Reshaping a minibinder for a CGNR zinc finger protein

The target is a CGNR zinc finger domain-containing protein from Pseudomonadota, or possibly one domain of it.

Target sequence: MRYLLYVFTGNIKGTGMPEHREGTPTELRDLESFLWCDFDTTAAWRKWSEQRRFDSHAAEASFKEAGEVQRALRQLEASNNGITASADVSKAMTTLNHAIEQHALRPRITADGVRMHAGPGDAVGHVLQIAIQAMTTCAWPRFKLCRDPACRASFFDASKNGSKIWCSMELCGSRNKMRRHRGKAAPPTQDVV

The starting binder has 63 residues and three helices: MKTEAEYHLVKLKRKIRHINLDFDKEEYEELKGKSTYSKSDLKELKKLYKEIQRLKKEKEKMQ

Folding the sequences together gives this model.
């Protein structure tokens, strides 16, 4: 139980949030949360959507697509931290481009420059517009999956040089240091991005 | 090749490793009702759900 005490007293604050949340630009936080959460149930997706003031009926209707978009984005995200995933990156791009068309995301000229725009009440469209904005700026490469195959938590690398490879040094960095001390070990499970 | 249930169970184990305890009874009951969960998948799901409830209690004692 040293592990639990370490986590509860360390840099991890509350459930559902990575330790580096405080360094993430405000406009990217919904994307960070979307990539971190598991949407294996309609209940989880509905709760996430309602917390961001999207309509619960519309959110439930988009549950399957939200999962597909999340998996595709995480597949692309894996490449940002040297992770070779088994899934076809080309398929992930096809999925995302189809979703972008279905949600009619369009660039808009605003007083603050070009912004992607999704319709009101569209939770999946909201995520997609933030993802596109991140990809058209220097932010997307800082979205990473933890390099530990037993973890794969999404995190935003707010470090000065963008050089973080673990979601938490205390948890995943430490685990990998201990693994090297005891020699090479088989991966604990099949890698799931 | 992983089934849908095996995929979800791996993710749930990962949540526990990071003390991400955002998994409630409504979600548990929803997964339990899925036809893609075999008898052994349901046994593992119940085990993981009970572990999450235990960890929630431990977290409360520390706060």

The target's site includes a stretch from W36 to K47, with acidic D38 and D40 and basic R46 and K47. Beside it lie the P149–A153 loop, C167, L171, R74 and R175. All structures and changes in binding described here are predictions, not measurements.

Each candidate makes replacements in the binder and is compared with the parent sequence, the best design so far.

Q: What do D24→F, E30→V and K34→H do?

A: They are predicted to be very harmful, and no reliable pose emerges. In the parent, D24 forms a salt bridge with target K47, E30 hydrogen-bonds to target T42 and A43, and K34 grazes target D40. Phenylalanine and valine side chains cannot make those polar bonds, a plausible cause.

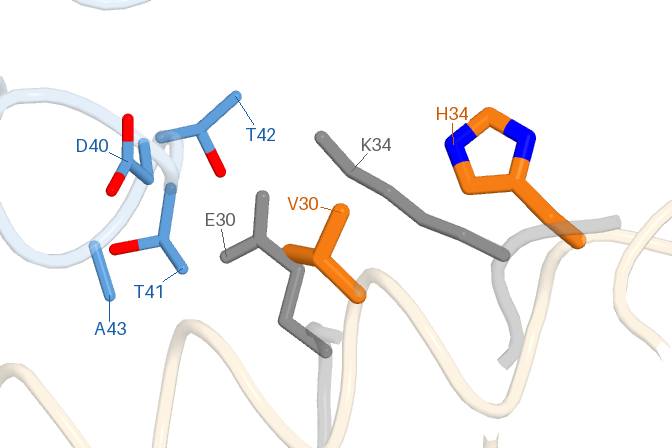
E30→V and K34→H laid onto the parent's pose by target D40–A43, with old side chains gray, new ones orange and target residues blue. The close-ups each come from a single predicted structure, whose polar contacts are dashed; a bond that most other predictions lack is treated as absent in the text.

Q: What about H8→W, R17→Q and E27→Q?

A: This set is predicted to be strongly harmful, leaving the binder's placement uncertain. H8 originally rests on target D40, R17 lies against target R175, and E27 hydrogen-bonds to target T41. Removing the like-charge pairing with R175 is evidently not enough to help this combination.

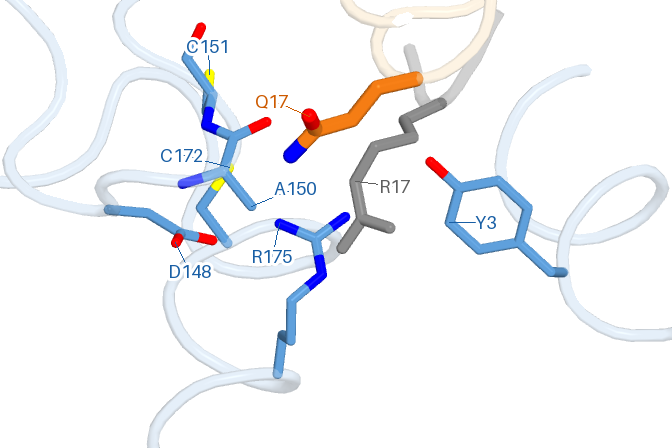
R17→Q laid onto the parent's pose near target Y3, A150 and R175.

Q: How do R14→M, E26→T and E27→Q fare?

A: They are predicted to be very harmful, with no convincing pose. R14 in helix 1 hydrogen-bonds to the backbone of target P149, C151 and V192, while E26 in helix 2 pairs with target R46. The new side chains would give up both anchors.

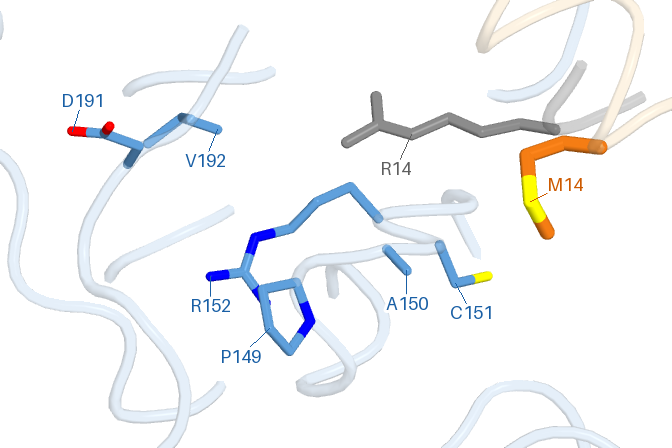
R14→M near target P149, C151, R152 and V192.

Q: What follows from R17→L, H18→K and K59→L?

A: The candidate is predicted to be severely harmful and finds no dependable pose. The parent's R17 meets target Y3 and R175, H18 rests on target C151 and L171, and K59 touches target F8. Flexible, charged lysine may be a poor substitute for the histidine ring.

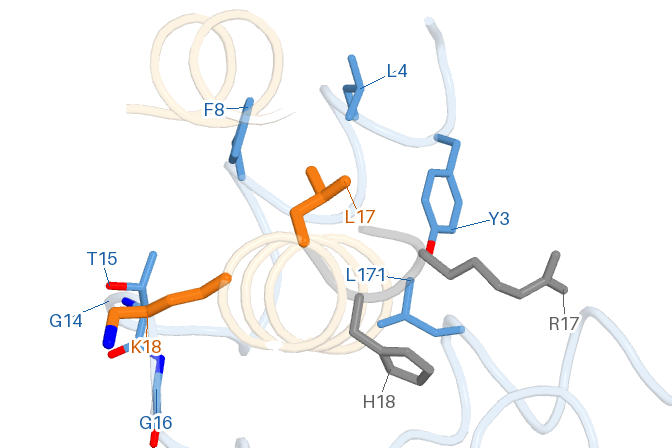
H18→K and R17→L laid onto the parent's pose near target Y3, F8 and L171.

Q: What happens with L21→M, E30→Q and E58→G?

A: Together they are predicted to be very harmful. Yet Q30 keeps the hydrogen bonds to target T42 and A43, and the other two positions have little target contact. Glycine may destabilize helix 3, but the contacts offer no clear explanation.

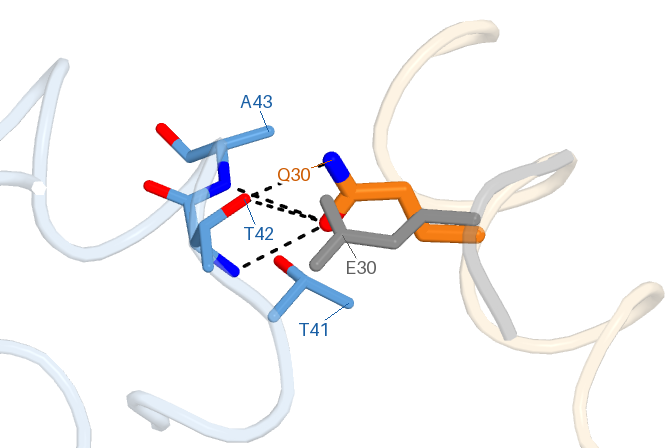
E30→Q beside target T41, T42 and A43.

Q: And K15→N, D22→E and L31→Y?

A: These are predicted to be harmful. N15 gains a hydrogen bond to target D38, and Y31 one to target D40. However, E22 loses the salt bridge to target K47, and binder R14 releases target P149 and V192 while gaining D38. The losses may outweigh the new bonds.

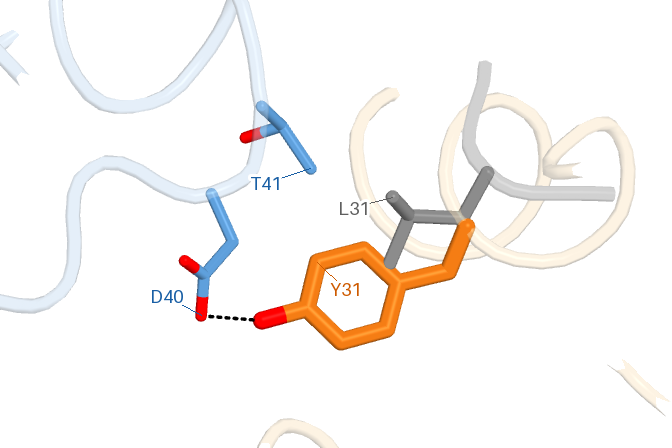
L31→Y beside target D40 and T41.

Q: What comes of Y7→E, V10→M and R54→K?

A: They are predicted to be helpful, and this becomes the parent sequence. Positions 7 and 10 stop leaning on target V192, and position 54 stays clear of the target. The pose shifts, with binder R14 trading target P149 and V192 for a salt bridge to D38 and a backbone hydrogen bond to R152. That seating may suit arginine better.

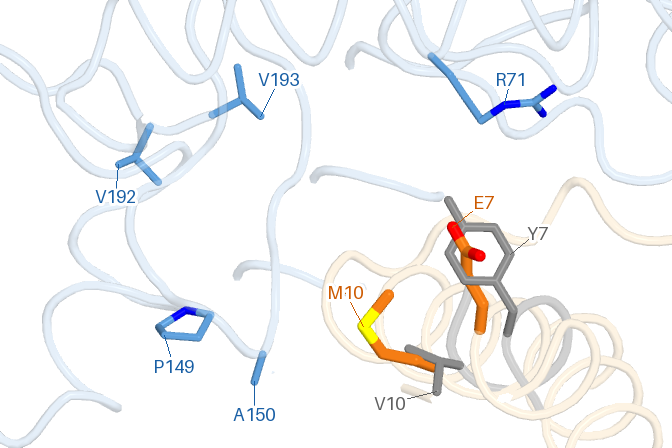
Y7→E and V10→M near target P149, A150 and V192.

Q: What is the effect of I19→G, D22→N and K59→L?

A: They are predicted to be harmless but bring no gain, so the parent stays. Loop residue I19 gives up its packing on target L4, V7 and F8, and L59 touches target L5 instead of F8. N22 loses target K47, but binder E26 picks it up as the pose shifts, perhaps compensating.

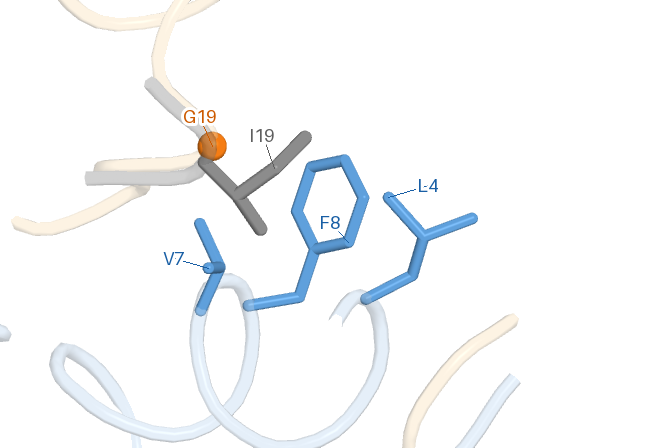
I19→G beside target L4, V7 and F8.

Q: How about K11→Y, R17→V and E26→W?

A: This trio is predicted to be highly harmful, yielding no trustworthy pose. Uncharged aromatics cannot reproduce the salt bridges from K11 to target D40 and from E26 to target R46. Valine's side chain also cannot hydrogen-bond to the target's A150 backbone as R17 now does.

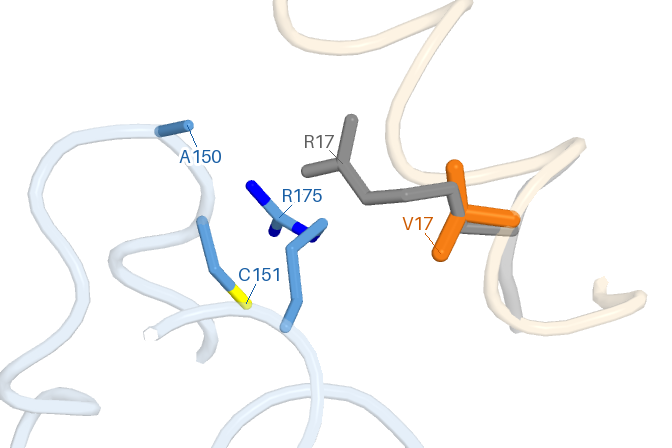
R17→V laid onto the parent's pose near target A150, C151 and R175.

Q: What do K11→L, R17→V and H18→K change?

A: They are predicted to be harmful. L11 and V17 offer only packing where polar bonds held target D40 and A150. K18 leaves target C167 and L171 for D38, while binder R14 loses D38 and its bond to C151 in a shifted pose. The lysine may be competing with R14 for that acid.

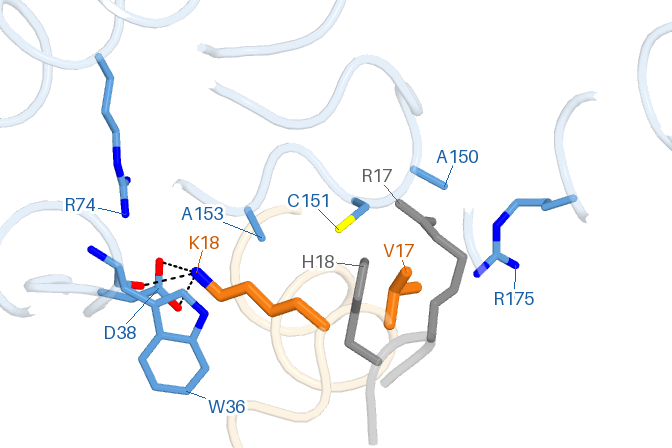
H18→K and R17→V among target W36, D38, A150 and C151.

Q: What does N20→R do alone?

A: It is predicted to be very harmful. N20 brushes target W36, whereas R20 only skims target G16–P18 and A44. The pose moves, breaking the bonds from binder R14 to target R152 and binder D22 to target K47. The longer side chain may fit poorly in this version of the loop.

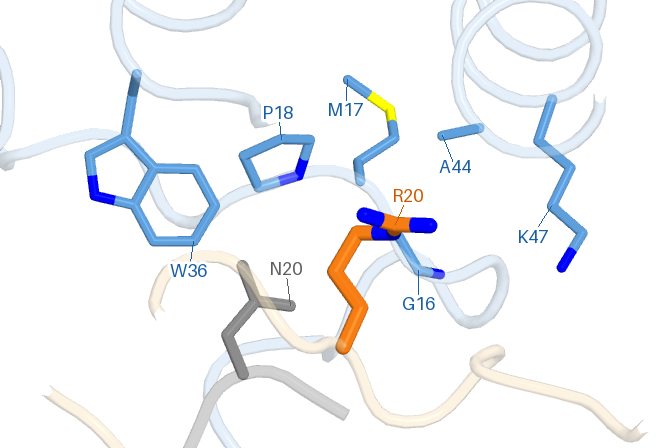
N20→R near target G16–P18, W36 and A44.

Q: And T36→V alone?

A: This replacement is predicted to be helpful and joins the parent sequence. Neither side chain makes lasting target contact from this loop, so the effect is probably indirect. Binder K34 gains a hydrogen bond to the target's D40 backbone, L31 leaves D40, and M10 settles on target A150.

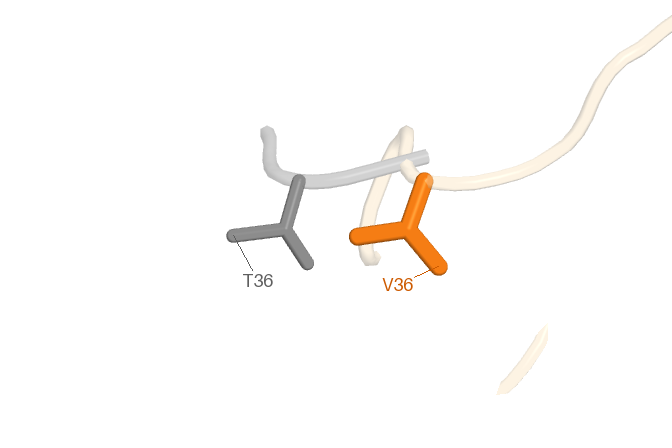
T36→V, with no target residue close enough to draw.

Q: What results from L9→E, H18→L and D22→E?

A: They are predicted to be very harmful, and the pose becomes unreliable. L9 has no stable target contact, but H18 sits against target W36, C167 and L171, and D22 pairs with target K47. Keeping one position able to pack and the other acidic may not suffice if shape and reach matter.

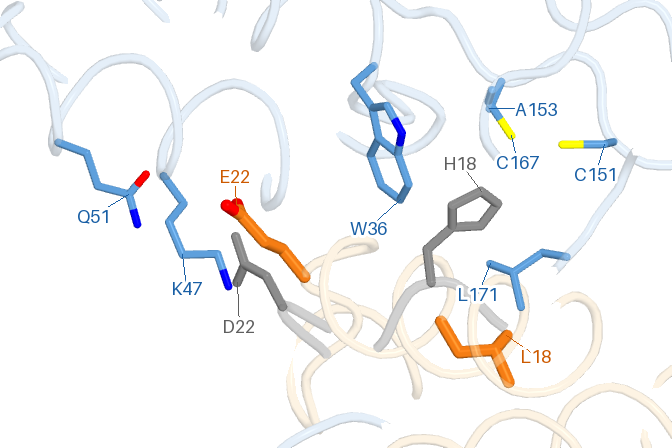
H18→L and D22→E laid onto the parent's pose near target W36, K47, C167 and L171.

Q: How do M1→A, R14→N and K15→Q turn out?

A: The combination is predicted to be strongly harmful, with no credible pose. M1 is off the interface, but R14 and K15 both form salt bridges with target D38. Neutral amides would lose both, and asparagine is probably too short to reach the target's C151 and R152 backbone.

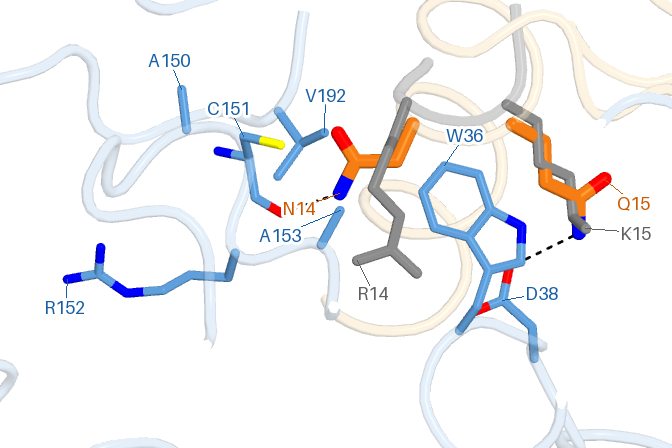
R14→N and K15→Q near target W36, D38, C151 and R152.

Q: What about R14→E, K54→R and M62→L?

A: These are predicted to be very harmful, again without a reliable pose. K54 grazes target M1 and M62 rests on target L5 and F8, but both replacements are conservative. The likelier cause is glutamate, which would repel target D38 and cannot donate hydrogen bonds to backbone carbonyls.

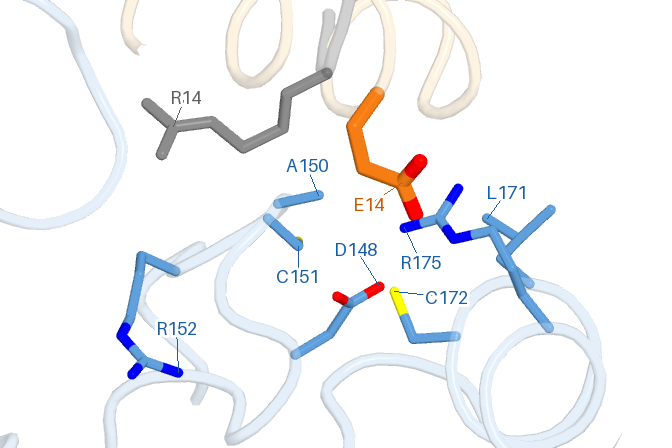
R14→E laid onto the parent's pose near target A150, C151 and R152.

Q: What do K2→I, I19→G and N20→R do together?

A: They are predicted to be helpful and are carried forward. Position 2 loses a faint contact with target P149, and G19 leaves target Y3, L4, V7 and F8. R20 rests on target W36, and binder E26 replaces D22 in pairing with target K47. Since N20→R alone is predicted to be harmful, the neighboring glycine may let the loop accommodate it, though K2→I could also contribute.

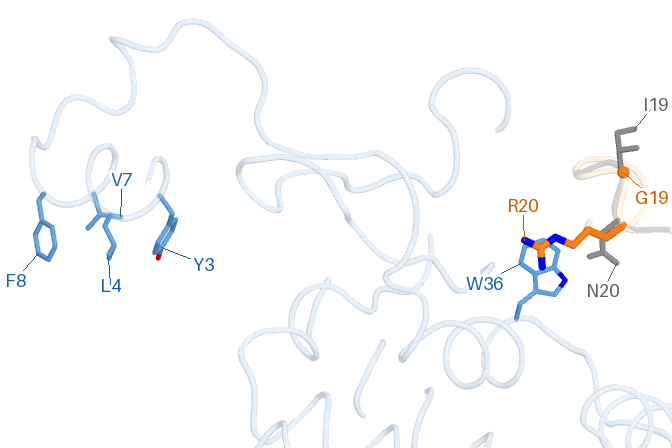
I19→G and N20→R near target Y3, L4, V7, F8 and W36.

That candidate is the overall best, with a confidently modelled interface and a large predicted improvement over the start. It carries K2→I, Y7→E, V10→M, I19→G, N20→R, T36→V and R54→K.

Final sequence: MITEAEEHLMKLKRKIRHGRLDFDKEEYEELKGKSVYSKSDLKELKKLYKEIQKLKKEKEKMQ

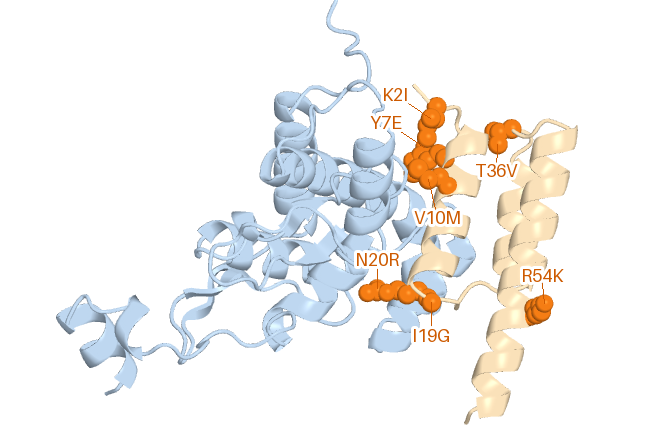
The final complex, with the target pale blue, the binder pale orange and side chains that differ from the start as orange spheres.

For this target, the predictions favor a basic first helix and an acidic second one. Binder R14 appears central, pairing with target D38 while bonding to the backbone of W36, C151 and R152. K11 and K15 supply positive charge for target D40 and D38, R17 bonds to target A150, and the H18 ring lies against target W36, C167 and L171. Across the site, acidic D24 and E26 meet target K47 and R46, and E30 hydrogen-bonds to target T42 and A43.

The predictions also favor valine at binder position 36, while packing on target V192, or through binder I19, appears dispensable. They argue against adding R20 by itself, stripping the charges that form salt bridges, or replacing R14, R17 or H18. Those three positions only ever change alongside others, so their individual importance remains an inference.